# An antibody Fv against a DUF1059 domain-containing protein

The target was a DUF1059 domain-containing protein from unclassified Acidobacteriota.

Target sequence: MAKVLKCGEVFAGCDTVIYGKDEDEVLAKEEQHARDDHNMTMIPMDTIKEMANHIQDGAQPRRRWFGFR

Starting heavy and light chains, each numbered sequentially: VH: QVQLQESGPGLVKPSETLSLTCTVSGGEIRYNYWSWIRQPPGKGLEWIGYIFLSESPYYNPSLKSRVTISVDTAKNQFSLNLNSVTAADTAVYYCARASNVEDKSGQTYNAMDVWGQGTPVTVSS VL: DIVMTQSPLSLPVTPGEPASMSCRSSQSLWRGNGPVLLDWYLQKPGQSPQLLIYLVSNRYSGVSDRFSGSGSGTNFTLKISRVEAEDVGVYYCMQISYRPFTFGPGTKVDIK

Here is the predicted structure of the unmutated complex.
């Protein structure tokens, strides 16, 4: 299944959500995001491992917005 | 211990593609940045670019239009392709790992702590 | 691109005496907080570069305490307290505060 990382769990105040087919794709996309939007030249190794620890399976809770009666 | 070894042709003709491979032994390719650096004869060092995992490269703007860095995880290797070479691309080419170093407080950062031995490449007709 | 310069370009030394060399950047390497990302490398004759100092002043594992680094902003110094014959080679500073990463032109250390 897809993998997801919420950027705000690593970089406070960041609203971005990263999706990928596996952990490596998510990590690579988040690294690119950090270069572009958090102005980092290289991410420290402990931060990369923390990013990996926050990666979840991609299933999102379904919204209940068609309720009737 | 992590060791890096460059390999590839030592002679490349003008206008052709220079292709080099760096073989990583004794360590993981994940969670590190992998760089290529070059040194023309008698001159200083020029950083070519790096890659993080297989999908996140960054290239020196001076070379960006001609360079590709890629990873082959099955072979534990990363590679450099430099298109359309000229005599100005004659250099010793190094691969390097940027990995975990600590300051006195225990905070971690990146530095290029392991280098290959370098491989000379000559561009000549 | 940040231009790094080094002085002197050639530094003749006498074993047992101290040596000092400098590195300057065209812009401040401090990004507002955290450490300055300035490293020093030694390239001995016929060898690849080896990391000596990272983050301005931290010695890499196995590097002699004869080496020390200092500086801030745009001006950085590498010192050798007592030069030994094995210290000959070219010393490069490198900044990684901004992409592209750039090296200085090197200081060549030779025995007089």
């Amino acid at each position: 299944m897809a993998k997801v990382l919420k950027c705000g769990e690593v970089f406070a105040g960041c609203d971005t959500v990263i999706y990928g087919k596996d952990e490596d794709e998510v990590l690579a996309k988040e690294e690119q995001h950090a270069r572009d939007d958090h102005n980092m030249t290289m991410i420290p190794m402990d931060t990369i491992k923390e990013m990996a620890n926050h990666i979840q399976d991609g299933a999102q809770p379904r919204r209940r917005w068609f309720g009737f009666r | 211990q992590v060791q890096l070894q460059e390999s590839g042709p030592g002679l490349v003709k003008p206008s052709e593609t220079l292709s080099l491979t760096c073989t990583v032994s004794g360590g993981e390719i994940r969670y590190n940045y992998w760089s290529w650096i070059r040194q023309p004869p008698g001159k200083g060092l020029e950083w070519i670019g790096y890659i993080f995992l297989s999908e996140s490269p960054y290239y020196n703007p001076s070379l960006k239009s001609r360079v590709t860095i890629s990873v082959d995880t099955a072979k534990n290797q990363f590679s450099l392709n430099l298109n359309s070479v000229t005599a100005a691309d004659t250099a010793v080419y190094y691969c390097a790992r940027a990995s975990n170093v600590e300051d006195k407080s225990g905070q971690t950062y990146n530095a290029m702590d392991v280098w290959g031995q370098g491989t000379p490449v000559t561009v000549s007709s | 691109d940040i231009v790094m310069t080094q002085s002197p370009l050639s530094l003749p030394v006498t074993p047992g005496e101290p040596a000092s060399m400098s590195c300057r950047s065209s812009q401040s390497l401090w990004r507002g907080n955290g450490p300055v990302l300035l490293d020093w490398y030694l390239q001995k004759p016929g060898q690849s570069p080896q990391l000596l100092i990272y983050l301005v002043s931290n010695r890499y594992s196995g590097v002699s305490d004869r080496f020390s680094g200092s500086g801030s902003g745009t001006n950085f110094t590498l010192k050798i307290s007592r030069v030994e014959a094995e210290d000959v080679g070219v010393y490069y500073c490198m900044q990684i505060s901004y992409r592209p990463f750039t090296f200085g032109p090197g200081t060549k250390v030779d025995i007089k």

All structures and binding effects described here came from computation rather than measurement.

## Light CDR3

With light Tyr98 swapped to Thr, the predicted association with the target seemed to hold. Both residues only grazed target Thr41, suggesting that the ring contributed little. The starting design remained the incumbent.

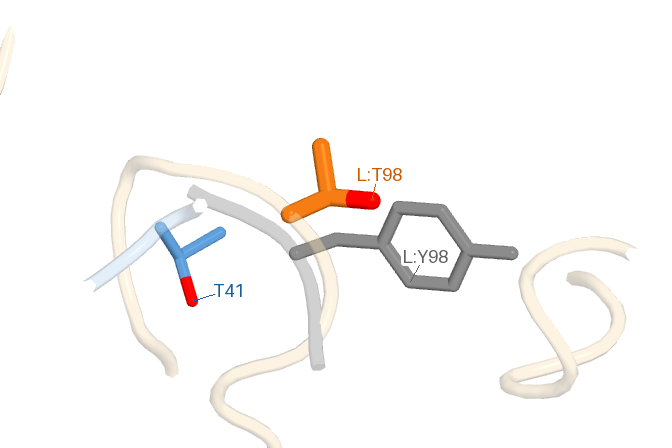
Light Tyr98 to Thr beside target Thr41, with the old side chain gray, the new one orange and the target blue. The close-ups each come from a single predicted structure, whose polar contacts are dashed; the discussion ignores those that don't recur across predictions.

The light Phe101 to His variant's predicted affinity probably stayed level with the incumbent's. Phe had rested against target Thr41 and Met42, whereas the more polar His only brushed Met42. Heavy-chain contacts shifted too, perhaps compensating, and the swap was dropped.

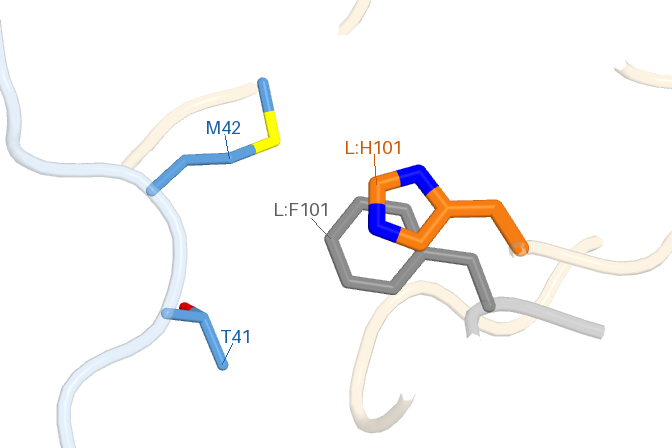
Light Phe101 to His, with target Thr41 and Met42.

Light Phe101 to Leu was computed to be binding-neutral and was set aside. Leu made only slight contact with target Thr41 and Met42, but light Ile96 now packed against both. Position 101 apparently did not require a ring.

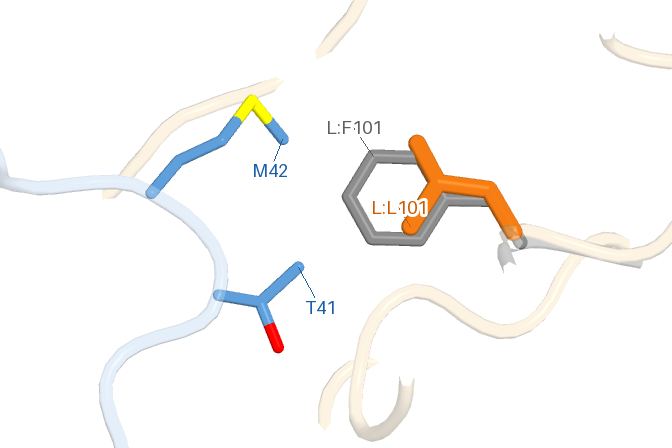
Light Phe101 to Leu, with target Thr41 and Met42.

In the light Arg99 to Phe variant, the modelled bond with the target was stronger than in the incumbent. Arg had hydrogen-bonded to the backbone of target Met40 and Thr41, but its positive charge lay close to target Arg35. Phe gave up those bonds while still packing against Arg35 and Thr41, so relief of repulsion plausibly outweighed the loss. This variant became the incumbent.

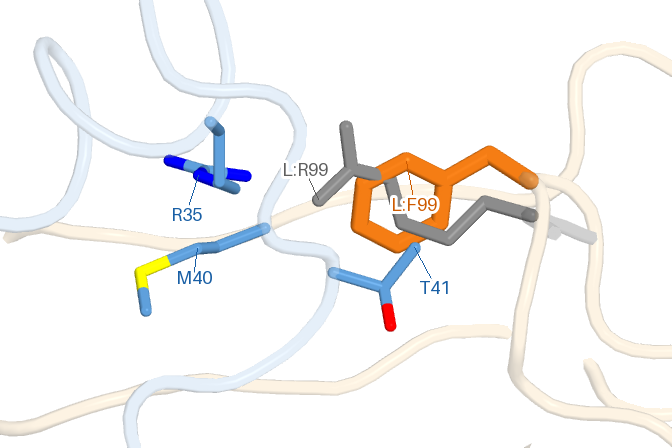
Light Arg99 to Phe, with target Arg35, Met40 and Thr41.

## The heavy-chain tyrosines

When heavy Tyr33 went to Glu and heavy Tyr50 to Ser, predicted engagement with the target likely faded sharply. Both tyrosines had hydrogen-bonded to target Glu31 and lain against Met42, with Tyr33 also bonding to the backbone of target Ile43 and Tyr50 to that of Thr41. The rejected variant could not be placed reliably on the target. Lost rings and an acid near Glu31 were plausible causes, but the swaps could not be judged separately.

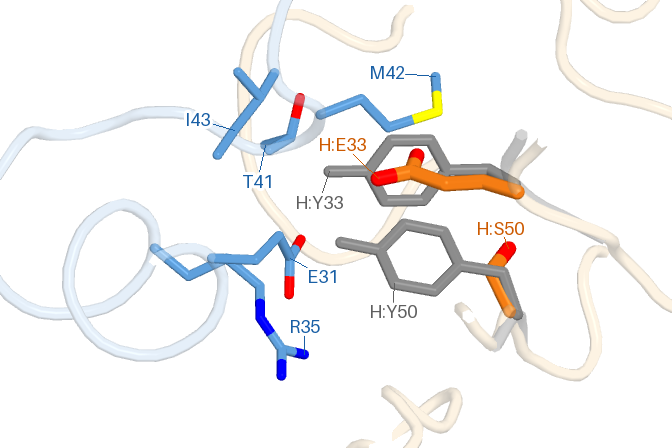
Heavy Tyr33 to Glu and Tyr50 to Ser, laid onto the earlier design's pose, with target Glu31, Arg35, Thr41, Met42 and Ile43.

With heavy Tyr31 to Phe and heavy Thr108 to Phe, the computed association seemed unchanged. Phe31 preserved the hydrophobic contact with target Leu27 and Ile48, exchanging Met45 for Lys49. Phe108 lay against target Asp46 but lacked threonine's hydrogen bonds to Asp46 and the Met45 backbone. Heavy Asn100 took up similar bonds, possibly offsetting the loss. Neither swap was kept.

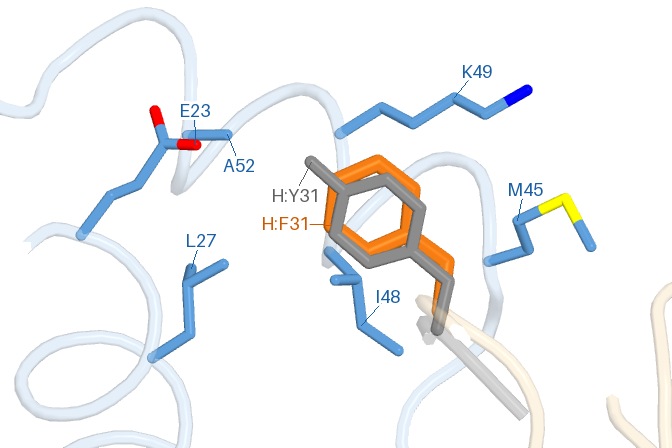
Heavy Tyr31 to Phe, with target residues including Leu27, Met45, Ile48 and Lys49.

The heavy Tyr50 to Asp variant's predicted affinity probably sank far below the incumbent's. Asp formed a salt bridge with target Arg35 but surrendered the tyrosine's packing on Met42 and its hydrogen bonds to Glu31 and the Thr41 backbone. Nearby heavy Glu55 and Ser56 also lost contacts. The discarded swap suggested that a charge pair could not replace a large ring with a well-placed hydroxyl.

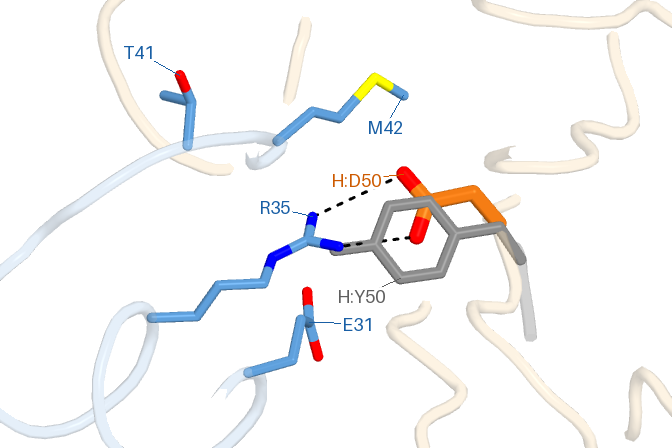
Heavy Tyr50 to Asp, with target Glu31, Arg35, Thr41 and Met42.

Heavy Tyr31 to Trp, together with heavy Tyr33 to Phe, was a predicted loss for binding. Trp31 still met target Leu27, Met45 and Ile48. Phe33 packed more widely but, having no hydroxyl, lost the hydrogen bonds to target Glu31 and the Ile43 backbone. That loss was a plausible cause, although the bulk of Trp could also have mattered. The incumbent stood.

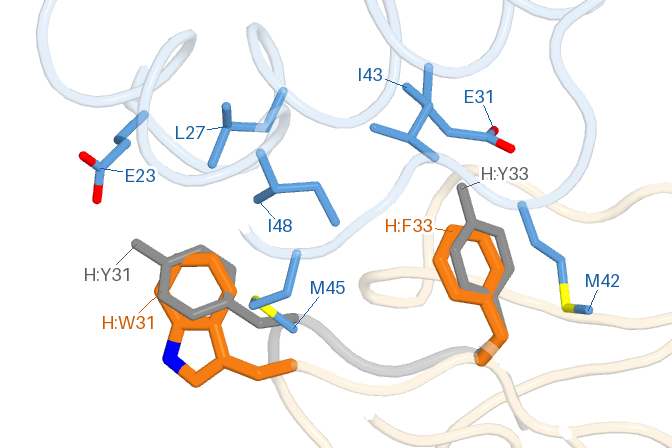
Heavy Tyr33 to Phe and Tyr31 to Trp, with target residues including Leu27, Glu31, Met42, Ile43 and Ile48.

## Around target Thr41 and Arg35

In the light Ile96 to Asp variant, the bond with the target was predicted to be about as strong as in the incumbent. Either residue hydrogen-bonded to target Thr41 through its own backbone and touched Met42, which may explain why so different a side chain was tolerated. Ile was retained.

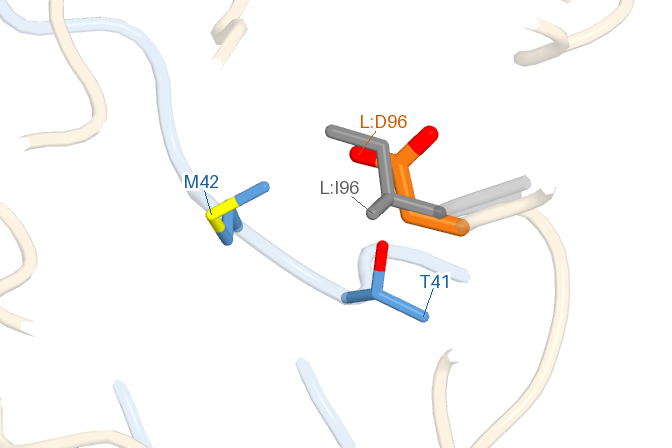
Light Ile96 to Asp, with target Thr41 and Met42.

The heavy Pro57 to Glu variant's modelled engagement likely remained steady. This position also bonded through its backbone, to target Arg35, and Glu preserved that bond without adding a salt bridge. Heavy Glu55 lost both its attraction to target Lys21 and its unfavorable approach to Glu25. The swap was not adopted.

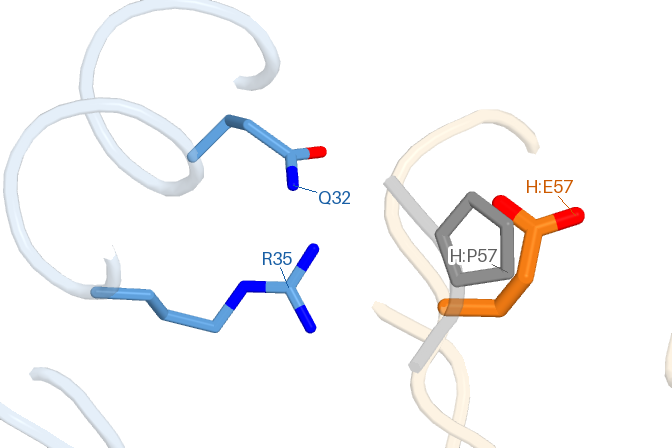
Heavy Pro57 to Glu, with target Gln32 and Arg35.

With light Tyr98 to Leu, the predicted association again seemed to hold. Like Tyr and Thr, Leu merely skimmed target Thr41, consistent with a peripheral position. The incumbent was unchanged.

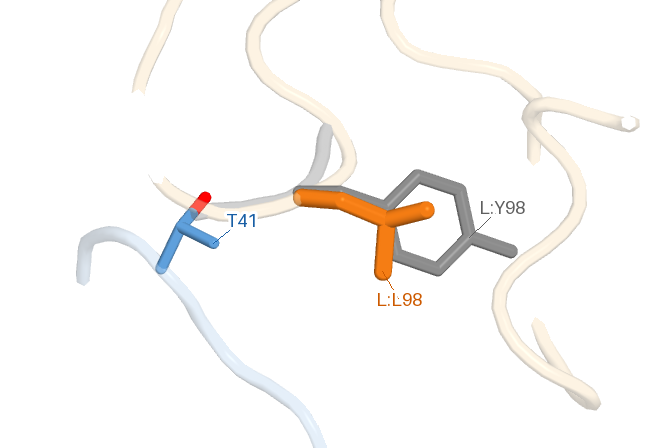
Light Tyr98 to Leu, with target Thr41.

The heavy Ser56 to Glu variant's computed affinity probably fell below the incumbent's. Ser had fitted against target Ala28 and Gln32 while hydrogen-bonding to both Glu31 and Arg35. Glu paired with Arg35 but brought its charge close to Glu31, and neighboring heavy Glu55 and Pro57 lost their backbone bonds to the target. A small neutral hydroxyl appeared better suited to lying between opposite charges, and Ser stayed.

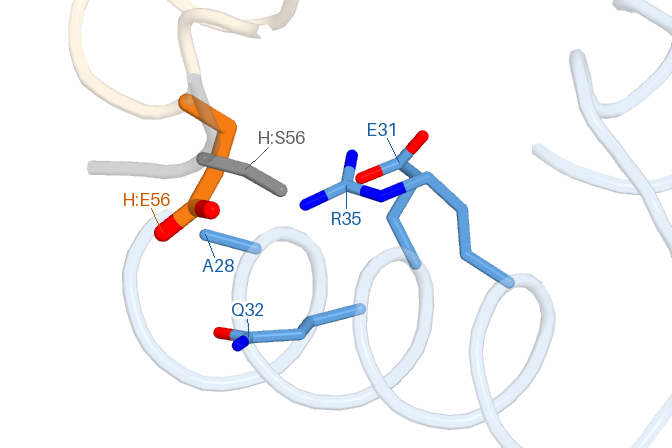
Heavy Ser56 to Glu, with target Ala28, Glu31, Gln32 and Arg35.

## Heavy CDR3 and the interface rim

Heavy Asn100 to Gln, combined with light Phe101 to Leu, was a predicted gain for binding. Asn had scarcely reached target Met45. Gln, a methylene longer, lay along Pro44, Met45 and Asp46, hydrogen-bonding to the backbone of the latter two and to the Asp46 side chain. Leu101 kept contact with target Thr41 but not Met42, while heavy Tyr109 gained hydrogen bonds to Thr41. Leu101 had been neutral in the starting design, which pointed toward Gln100, but Gln100 was never tested alone. Both swaps entered the new incumbent.

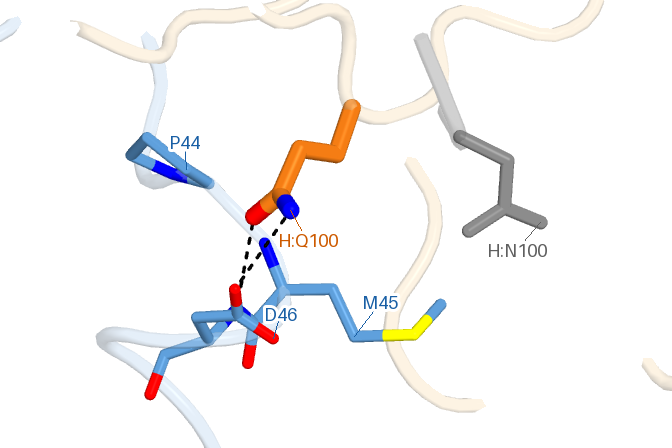
Heavy Asn100 to Gln, with target Pro44, Met45 and Asp46.

In the heavy Glu55 to Gly variant, the modelled bond was about as strong as in the incumbent. Gly kept the backbone hydrogen bond to target Gln32 but removed both the salt bridge to Lys21 and the repulsion from Glu25. These effects may have cancelled, and Glu was retained.

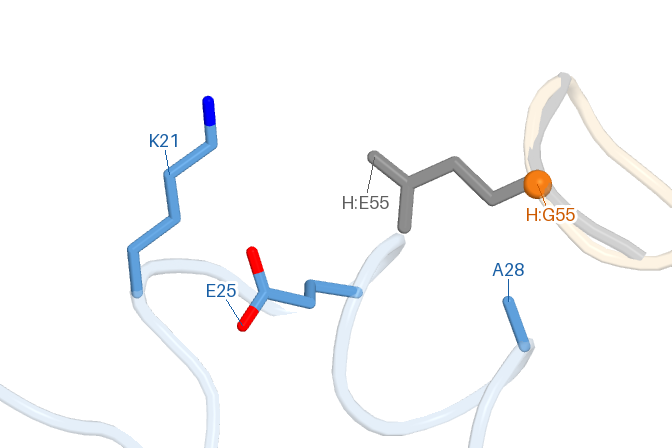
Heavy Glu55 to Gly, with target Lys21, Glu25 and Ala28.

With heavy Thr108 to Lys and light Asn33 to His, predicted engagement likely remained steady. Lys kept threonine's contact with target Pro44 and added a salt bridge to Asp46. His lightly touched target His38 and Asn39, where Asn had made no lasting contact. Solvent-exposed ion pairs often contribute little, which might have applied here. Neither swap was carried forward.

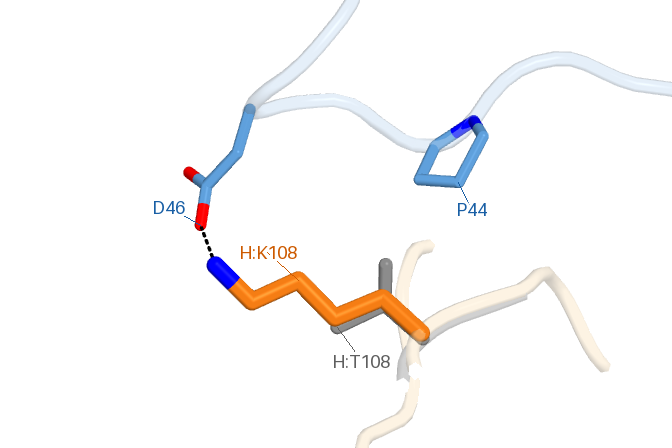
Heavy Thr108 to Lys, with target Pro44 and Asp46.

With heavy Ser54 to Leu and light Gly32 to Asp, the computed association seemed to deteriorate. Neither position touched the target consistently before or after, so the contacts did not explain the result. The pair was rejected.

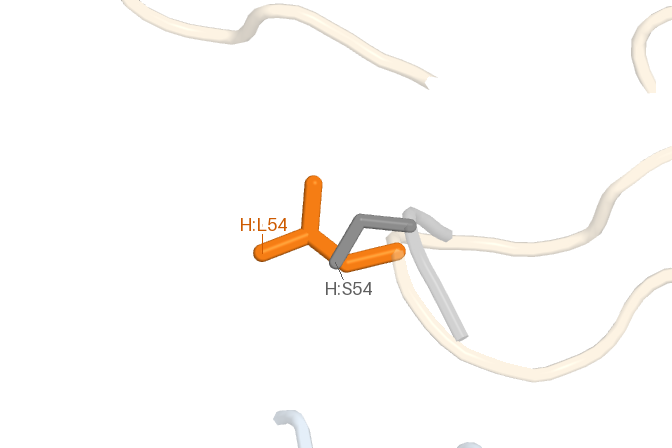
Heavy Ser54 to Leu, with no target residue close enough to be drawn.

## The interface as a whole

The best design carried light Arg99 to Phe, light Phe101 to Leu and heavy Asn100 to Gln. It was predicted to bind far better than the starting design, with a confidently modelled interface.

Final sequences: VH: QVQLQESGPGLVKPSETLSLTCTVSGGEIRYNYWSWIRQPPGKGLEWIGYIFLSESPYYNPSLKSRVTISVDTAKNQFSLNLNSVTAADTAVYYCARASQVEDKSGQTYNAMDVWGQGTPVTVSS VL: DIVMTQSPLSLPVTPGEPASMSCRSSQSLWRGNGPVLLDWYLQKPGQSPQLLIYLVSNRYSGVSDRFSGSGSGTNFTLKISRVEAEDVGVYYCMQISYFPLTFGPGTKVDIK

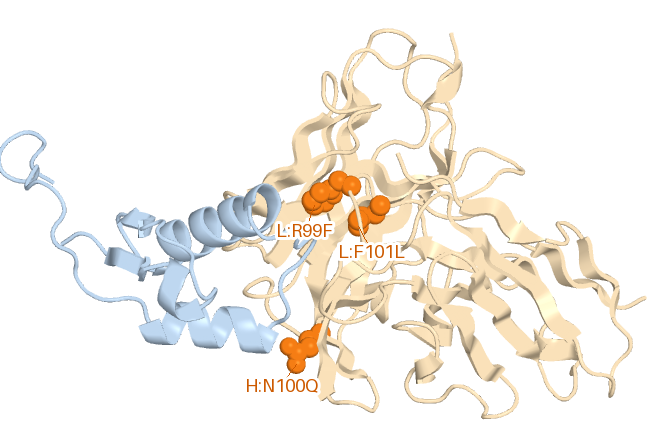
The final complex, with the target pale blue, the binder pale orange and side chains that differ from the start as orange spheres.

The predictions favored tyrosines at heavy 33 and 50, covering target Met42 and hydrogen-bonding to Glu31 and the backbone of Thr41 and Ile43. They preferred a small hydroxyl at heavy 56 and an uncharged aromatic at light 99, both beside target Arg35. Gln at heavy 100, accompanied by light Leu101, appeared to suit the target's Pro44 to Asp46 stretch. Heavy Phe52 and Leu53 packed against target Leu27 and Ala28, and heavy Arg30 paired with Glu23 and Asp24, although these positions were never varied.

Light 96, 98 and 101 and heavy 55, 57 and 108 tolerated the substitutions tried. The predictions argued against removing the central tyrosines, placing a positive charge beside target Arg35 or an acid beside Glu31, and trading established packing and hydrogen bonds for a salt bridge.